# A nanobody against a Flavobacteriaceae DUF1508 protein

The target, a DUF1508 domain-containing protein from Flavobacteriaceae: MIKIDKKKGGLFQFKLKSNNGRTLLKSIPFSSKEKLDNTLNDIKALKGAKAKLFERKTNTDGKFLVELKNSVGEIVGSSGLYSSEAGMENGILNITNSIELGIK

The starting nanobody (VHH): EVQLVESGGGVVQPGGSLRLSCAASGSLSSFLVLYWYRQAAGIERELIATISLGGSTEYVDSVKGRFTISRDNSENTMYLQMNSLRAEDTGLYYCAALRYAGMEFDLYWGQGTLVTVSS

Co-folded model of the target and the binder:
Amino acid sequence: MIKIDKKKGGLFQFKLKSNNGRTLLKSIPFSSKEKLDNTLNDIKALKGAKAKLFERKTNTDGKFLVELKNSVGEIVGSSGLYSSEAGMENGILNITNSIELGIK
Amino acid sequence: EVQLVESGGGVVQPGGSLRLSCAASGSLSSFLVLYWYRQAAGIERELIATISLGGSTEYVDSVKGRFTISRDNSENTMYLQMNSLRAEDTGLYYCAALRYAGMEFDLYWGQGTLVTVSS
């Protein structure tokens, strides 16, 4: 499930949510609603064509996170922290499902 | 924390030019997006220009072709070149910067520099 929030300064942020309403990923703030929508559409279109939407990372405390990238490799969002690689991989599946389901 | 300081504002005649600067206390290359906003008296801040870390720029229609945003990472400074100034460009100009660190997207603001376009 995708939620769109208006931020201070006329900026727009999307959040990807689980079925339980947990925030899985927060986007960068976008300068317009149109740019946000275009970014989401590009990510949805790239899912089947390119497998490298996600960059897996480990922070200095040994916890795991994932960054969502656009088609040119720029960061467009970041997950929360996971305590294990398996947790992160499950998080990636939930994020992918949230992108595919869209706003309803 | 991160500090942004604008300079270069002043009084200028219609048709004139000014160059605004925004100096960052930290490395400018740590910001994903840099912004210029302006605020005329009694209205909300308006986003007028953006520049990404990769150099892509965007402008609102009212300044397109007259204003140019740029960045110099070696000097930790962003600029706004303002040409063909009009009375309606009068206002307080703010820089802002988006930082990504520790899974957070934080927006930092300067204090503003005043531009007055009057004959």

The site consists mostly of strands and loops. It includes the target's hydrophobic Leu11, Ile28, Pro29, Ile75 and Leu81, its charged Lys26, Lys35, Glu67 and Glu74, and several serines and glycines. Numbering runs sequentially along each chain and follows no antibody scheme.

All structures and binding effects described here are computed, and none is measured. Each step mutates the current lead, the best nanobody so far, which at first is the starting design.

## The CDR loops and the strand surface

What do Thr50Arg + Leu107Gly do?

They are predicted to be very harmful. Thr50 in CDR2 only grazes target Ser31, and Leu107 in CDR3 brushes target Lys8 and Leu11, yet the variant has no reliable placement on the target. Such light contacts explain little, although arginine may crowd the interface and glycine may loosen the loop.

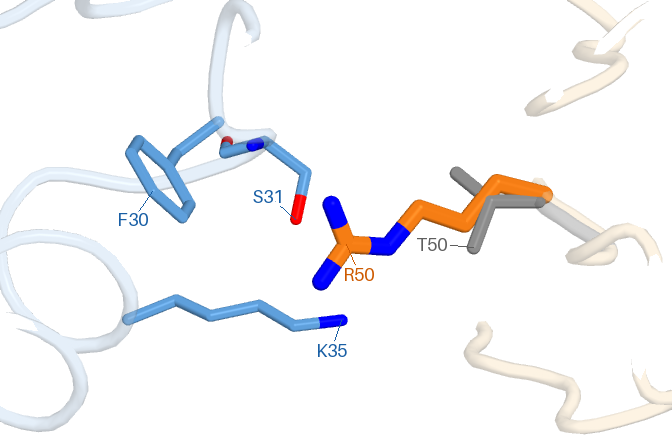
Thr50Arg overlaid on the earlier pose, with the old side chain gray, the new one orange, and target Phe30, Ser31 and Lys35 blue. Only one of the repeated predictions is pictured each time, with dashes for its possible hydrogen bonds; the description keeps to bonds found in a majority of the models.

How does CDR3 respond to Met103Arg + Phe105Leu?

The variant is predicted to bind far worse. In the current lead, Met103 rests on target Gly80 and Leu81, while Phe105 lies across target Ser27, Ile28, Pro29, Ile75, Gly77 and Ser78. No dependable pose remains, perhaps because leucine covers less surface than the ring, or because arginine adds charge at a nonpolar contact.

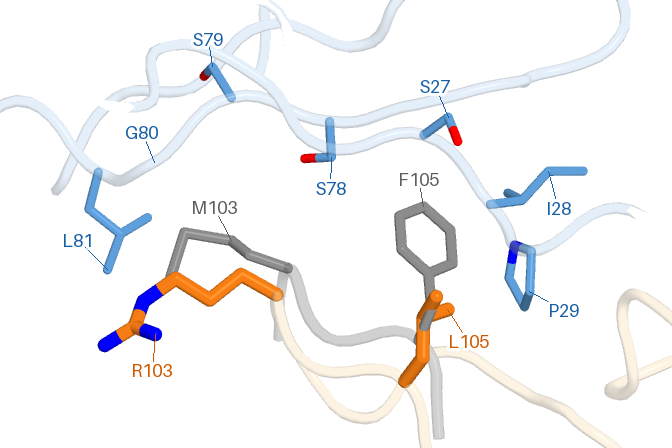
Met103Arg + Phe105Leu near target Ile28, Pro29, Gly80 and Leu81.

What comes of Leu32Ile + Phe105Tyr?

By the model, binding becomes much less likely. Leu32 in CDR1 and Phe105 both touch target Ile75 beforehand, and the variant cannot be placed with confidence. Both mutations look conservative, so the fit may be sensitive to a shifted branch or an added hydroxyl.

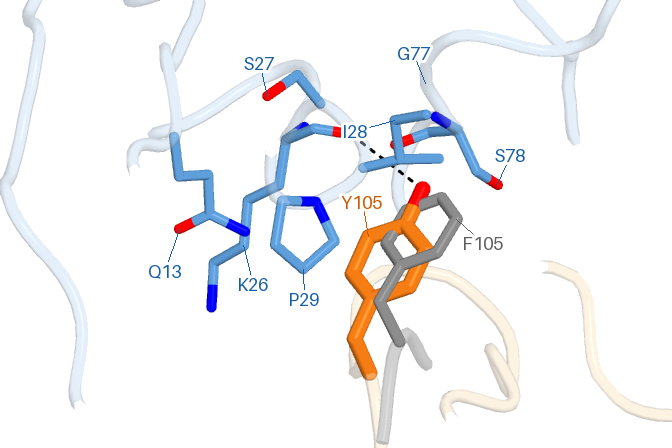
Phe105Tyr beside target Ser27, Ile28, Pro29, Gly77 and Ser78.

How do Glu58Asp + Leu98Tyr fare?

The pair is predicted to be harmful. In CDR2, Asp58 keeps the hydrogen bond to target Ser31 and the salt bridge to target Lys35. In CDR3, Tyr98 retains target Pro29, adds Ile28 and hydrogen-bonds to the Ser27 backbone. However, binder Tyr100 loses its bond to target Ser78, and Met103 and Phe105 lose some packing, suggesting that the larger ring displaces its neighbors.

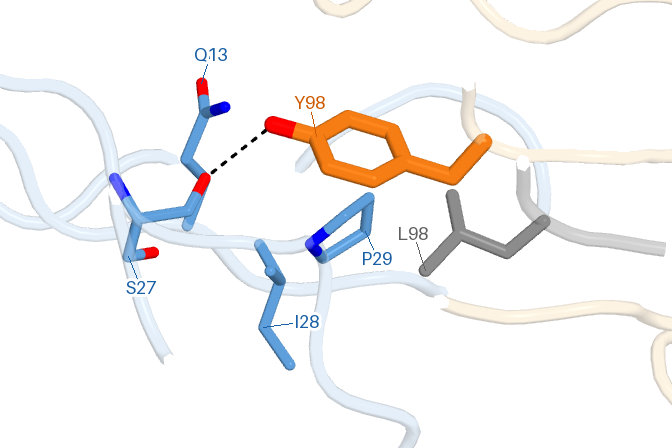
Leu98Tyr with target Gln13, Ser27, Ile28 and Pro29.

What does Tyr35Arg do alone?

It is predicted to be highly harmful. The binder's Tyr35, in CDR1, lies against target Leu11, and with arginine no convincing complex forms. A flexible, charged side chain is probably a poor substitute for a ring beside this hydrophobic residue.

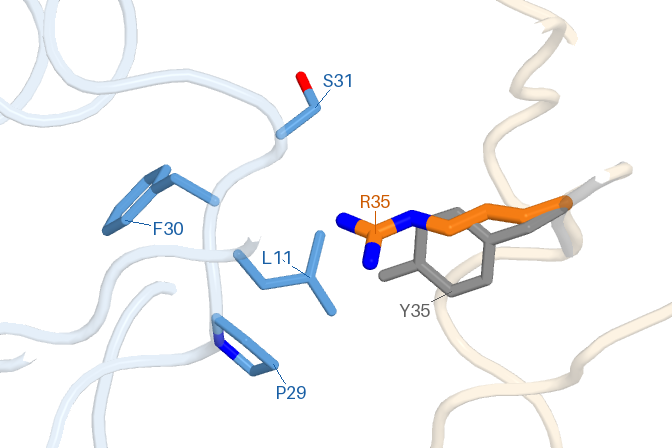
Tyr35Arg overlaid on the earlier pose, near target Leu11, Pro29, Phe30 and Ser31.

Where do Met103Leu + Phe105Thr take the design?

Predicted binding is far worse, with no trustworthy pose to inspect. Small, polar threonine seems unlikely to span target Ile28, Pro29 and Ile75 as Phe105 does, although this step cannot separate its effect from the leucine's.

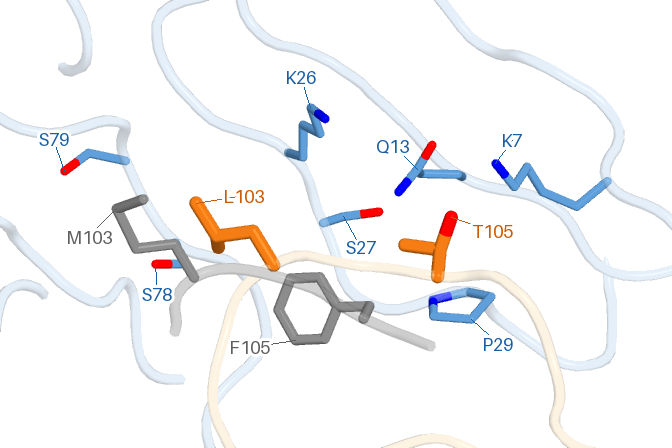
Met103Leu + Phe105Thr overlaid on the earlier pose, near target Lys26, Ser27, Pro29 and Ser78.

What follows from Tyr100Asn + Met103Trp?

This variant is much less likely to bind, by the model. Tyr100 in CDR3 hydrogen-bonds to target Glu67 and Ser78 and leans on target Ile75. Asparagine may be too short to do the same, and tryptophan too bulky at 103, but the new pose is too uncertain to tell.

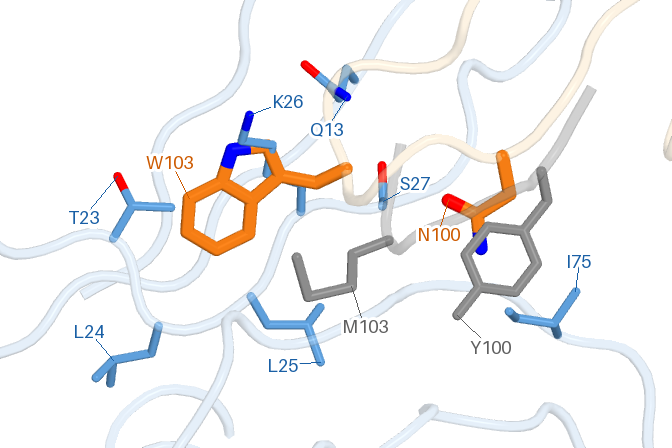
Tyr100Asn + Met103Trp overlaid on the earlier pose, near target Thr23, Leu25, Lys26 and Ile75.

## The target loops around Gly73 and Gly80

What happens with Gly54Phe in CDR2?

The nanobody is predicted to bind worse. Gly54 has no lasting contact, whereas Phe54 reaches target Gly73 and Glu74, and binder Ser56 gains a hydrogen bond to that glutamate. Elsewhere, the bonds from binder Tyr37 to the target Gly9 backbone and from Tyr100 to target Ser78 disappear, and Met103 trades target Leu81 for Thr23 and Leu25. These losses may outweigh the new packing.

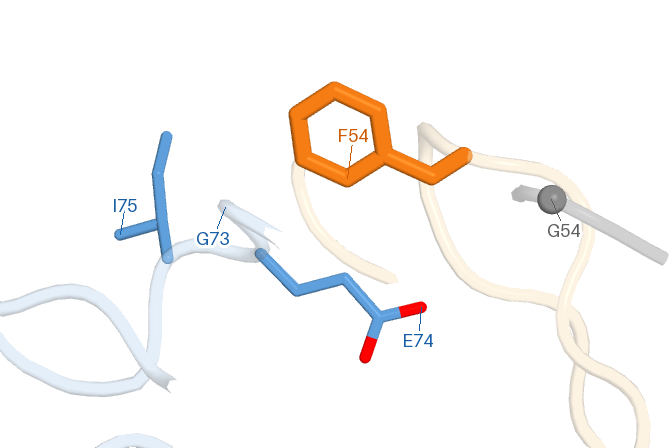
Gly54Phe beside target Gly73, Glu74 and Ile75.

How about Leu32Asn + Met103Phe?

Together they are predicted to be very harmful, so the starting design remains the current lead. A polar amide replaces the leucine against target Ile75, and a rigid ring replaces the methionine beside target Gly80 and Leu81. Either could be why the variant finds no clear position.

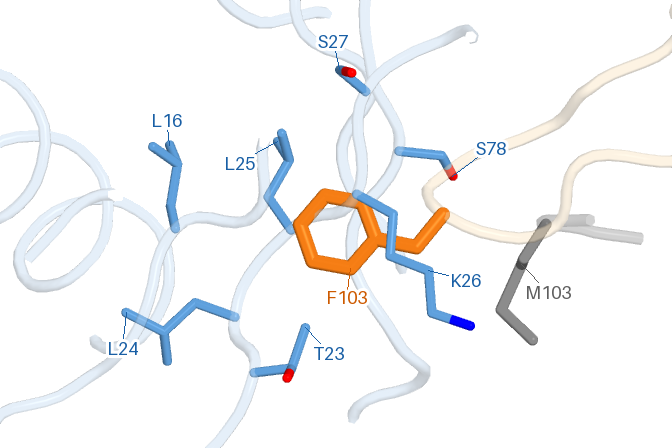
Met103Phe overlaid on the earlier pose, near target Thr23, Leu25, Lys26 and Ser78.

What does Met103Thr do alone?

It is predicted to be helpful, and the variant becomes the current lead. Thr103 sits on target Gly80 and Leu81 just as methionine does, so the contacts do not explain the gain. A shorter side chain may give up less freedom to make the same packing.

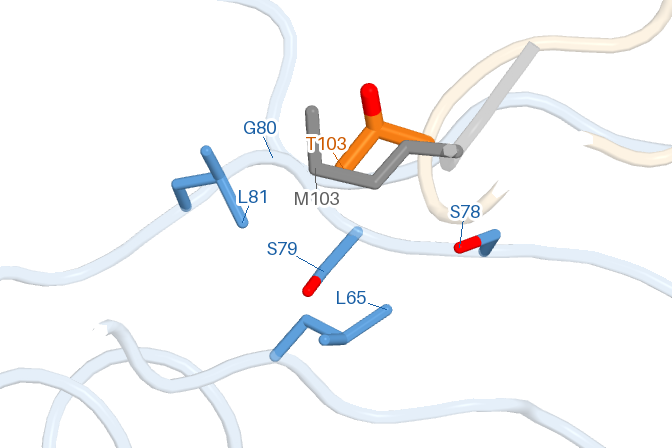
Met103Thr with target Leu65, Ser78, Ser79, Gly80 and Leu81.

What is the effect of Thr103Phe + Glu104Asp?

The model makes binding less likely, and Thr103 stays. Phe103 leaves target Leu81 and spreads over Thr23, Leu25, Lys26, Ser79 and Gly80. Binder Glu104 forms a salt bridge with target Lys26, which the shorter aspartate hardly reaches, and Phe105 exchanges target Ile75 for Lys26. Broader packing apparently fails to repay what is lost.

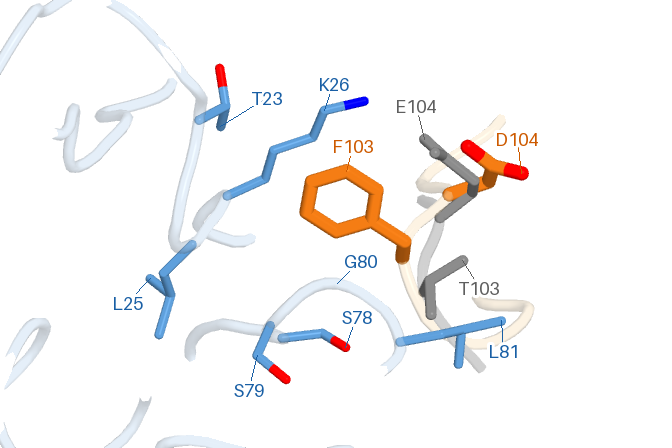
Thr103Phe + Glu104Asp among target Thr23, Leu25, Lys26, Gly80 and Leu81.

How do Gly54Phe + Tyr100Lys fare?

The variant is predicted to bind better, and both mutations join the current lead. Lys100 replaces tyrosine's hydrogen bonds and wider packing with a salt bridge to target Glu67. Phe54 covers target Gly73 and Glu74, binder Ser52 gains a hydrogen bond to that glutamate, and Leu98 reaches target Ile28, though the Gly102 backbone loses its bond to target Ser78. Since Gly54Phe alone is predicted to harm the starting design, its effect may depend on Lys100 or Thr103, or the lysine may supply the gain.

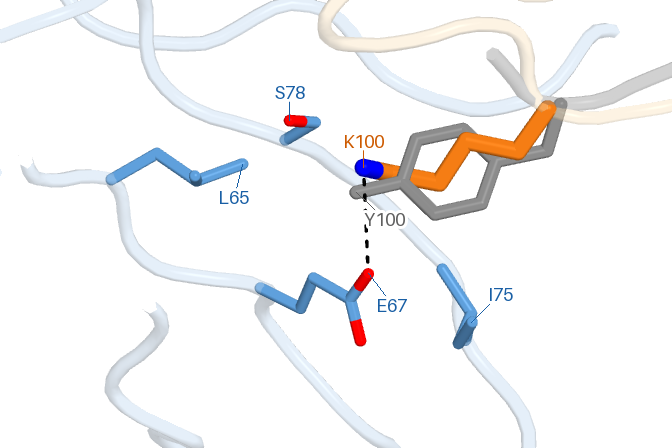
Tyr100Lys with target Leu65, Glu67, Ile75 and Ser78.

## Around target Ile28

What do Ser52Phe + Leu107Ser bring?

They are predicted to be very harmful. Phe52 in CDR2 gives up serine's hydrogen bond to target Glu74 and presses against target Ile28, Lys35 and Glu74, while Ser107 loses a faint touch on target Leu11. Binder Glu58 loses its salt bridge, and Tyr37 lets go of target Gly9. The ring may be wedging the partners out of position.

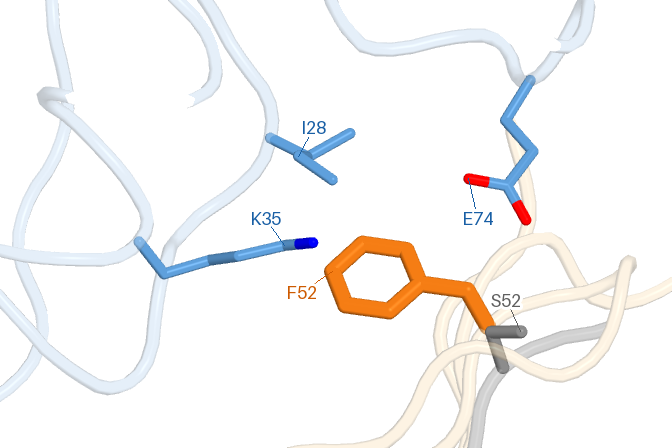
Ser52Phe among target Ile28, Lys35 and Glu74.

What comes of Val33Ile + Ala101Asp?

By the model, the variant is more likely to bind, and both mutations are carried forward. Val33 in CDR1 has no persistent contact, and isoleucine only just reaches target Ile28 and Pro29. Position 101 in CDR3 makes no stable contact either way, and Thr103 loses one with target Ser79. The contacts leave this gain unexplained, though loop shape could contribute.

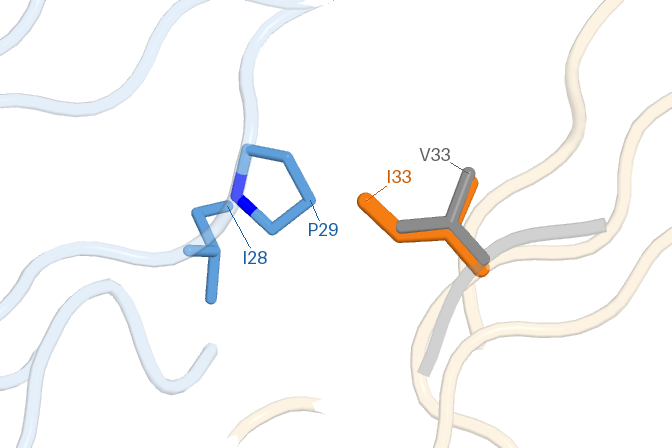
Val33Ile beside target Ile28 and Pro29.

## CDR3 and CDR2 across the site

How does the design take Lys100Phe + Thr103Met?

It is predicted to bind far worse. In the current lead, Lys100 pairs with target Glu67 and now also hydrogen-bonds to target Ser78, whereas Phe100 merely rests on that serine. Met103 keeps target Leu81 but not Gly80, and the bond from Ser52 to target Glu74 disappears. Losing these polar links plausibly contributes, as may the return to methionine.

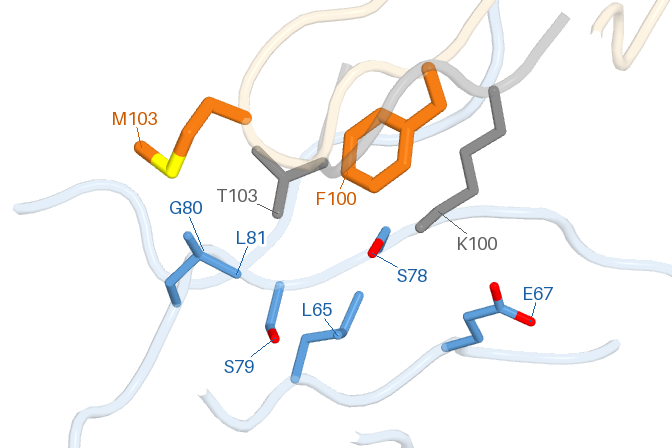
Lys100Phe + Thr103Met near target Glu67, Ser78, Gly80 and Leu81.

What happens with Thr103Asn + Phe105Tyr?

Binding is much less likely, by the model. Asn103 leaves target Gly80 and Leu81, and its backbone bonds to target Lys26. Tyr105 hydrogen-bonds to target Ser78 but trades Ile75 and Gly77 for Lys26 and Pro29, while binder Leu98 loses target Ile28. The new hydrogen bonds seem to come at the cost of CDR3's hydrophobic fit.

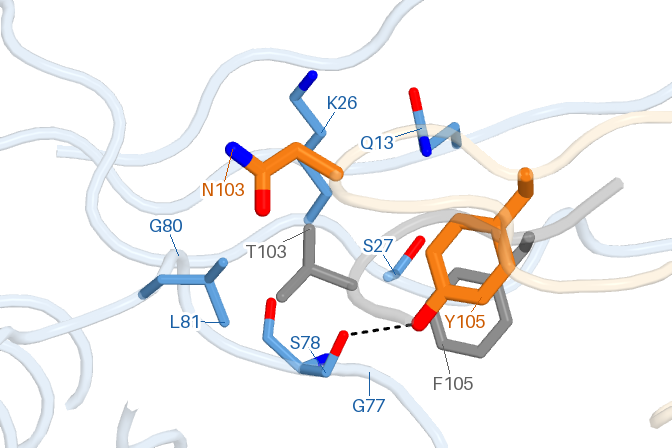
Thr103Asn + Phe105Tyr near target Lys26, Gly77, Ser78 and Leu81.

What is the effect of Thr103Leu + Leu107Val?

The pair is predicted to be harmless but no improvement, so the current lead stands. Leu103 holds target Leu81 without Gly80, and Val107 skims target Leu11 and Pro29. Framework Trp109 gains packing on target Lys8 and Gly9, but binder Arg45 nears that lysine's like charge and Glu58 loses its bond to target Ser31. Gains and losses may cancel.

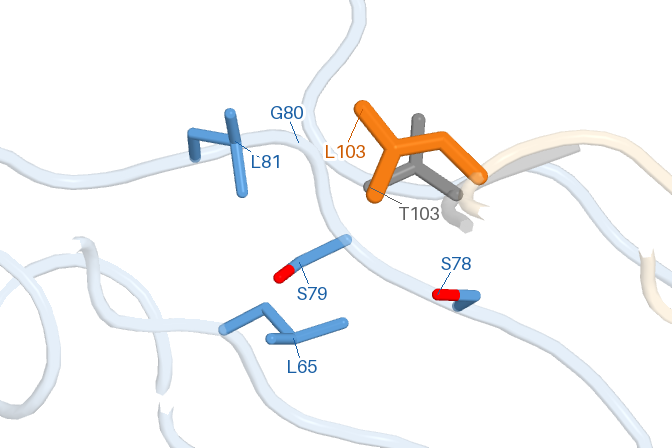
Thr103Leu with target Leu65, Ser78, Ser79, Gly80 and Leu81.

How about Ser52Lys + Phe105Tyr?

These mutations are predicted to be highly harmful. Despite its opposite charge, Lys52 scarcely meets target Glu74, and serine's hydrogen bond is gone. Binder Phe54 lifts off target Gly73 and Glu74, and Tyr105 again leaves target Ile75 and Gly77. A complementary charge presumably needs a suitable length and direction too.

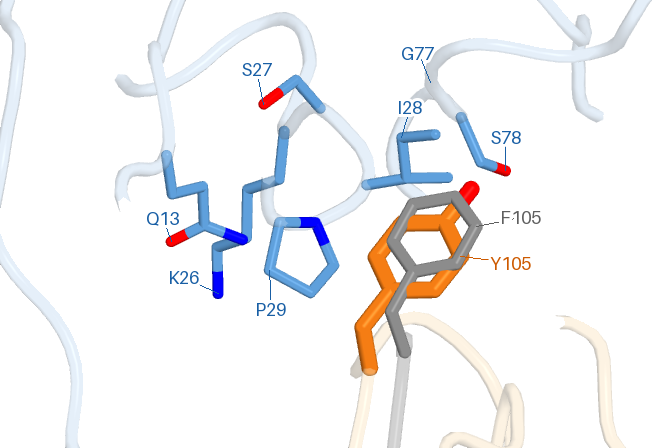
Phe105Tyr among target Lys26, Ser27, Ile28, Pro29 and Gly77.

What follows from Ser52Tyr + Leu98Gln?

The variant is predicted to bind far worse and is set aside. Tyr52 abandons target Glu74, bonding to Ser31 and lying against Ile28 and Lys35, while Gln98 keeps target Pro29 but loses Ile28. Binder Phe105 loses target Ile75, and Glu58 loses its salt bridge, as it does with Phe52. This suggests that a ring at 52 intrudes on that charge pair.

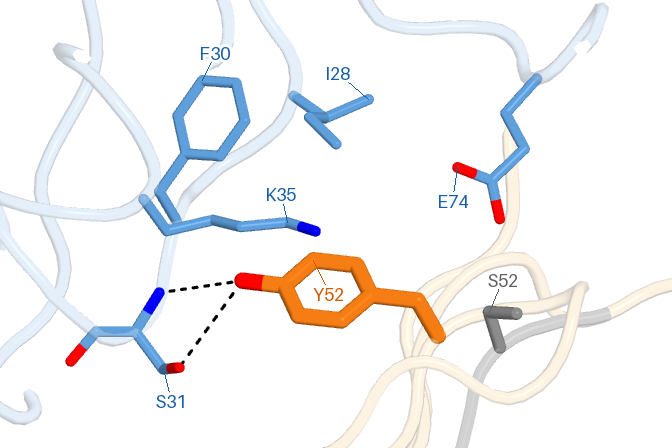
Ser52Tyr among target Ile28, Ser31, Lys35 and Glu74.

## The whole interface

The best design carries Val33Ile + Gly54Phe + Tyr100Lys + Ala101Asp + Met103Thr. It is predicted to bind far better than the start, with a confidently modelled interface.

Its sequence is: EVQLVESGGGVVQPGGSLRLSCAASGSLSSFLILYWYRQAAGIERELIATISLFGSTEYVDSVKGRFTISRDNSENTMYLQMNSLRAEDTGLYYCAALRKDGTEFDLYWGQGTLVTVSS

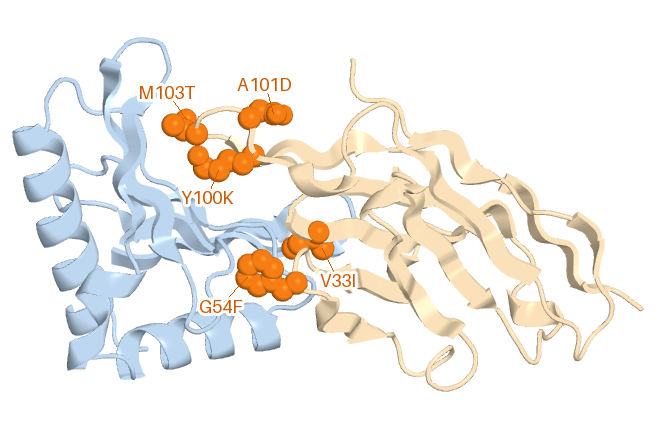
The final complex, with the target pale blue, the binder pale orange and the side chains that differ from the start as orange spheres.

The predictions favor a hydrophobic center, with binder Phe105 across target Ile28, Ile75 and their neighbors, Leu98 on target Ile28 and Pro29, and Tyr35 on target Leu11. Against target Gly80 and Leu81, they prefer compact threonine to methionine at 103, and tolerate leucine there alongside Val107.

Around that center they favor matched charges: binder Glu58 with target Lys35, Lys100 with target Glu67, and Glu104 with target Lys26. Small Ser52 hydrogen-bonds to target Glu74, and framework Tyr37 to the target Gly9 backbone. Phe54 with Lys100, and Ile33 with Asp101, are favored as pairs, with no benefit established for any one alone.

The predictions argue against arginine at 35 and against Phe54 as a lone addition to the start. On the evidence of paired mutations, they also disfavor large side chains at 52, aromatic rings at 103, and replacing Leu32, Leu98 or Phe105, even when Phe105 only gains the hydroxyl of tyrosine.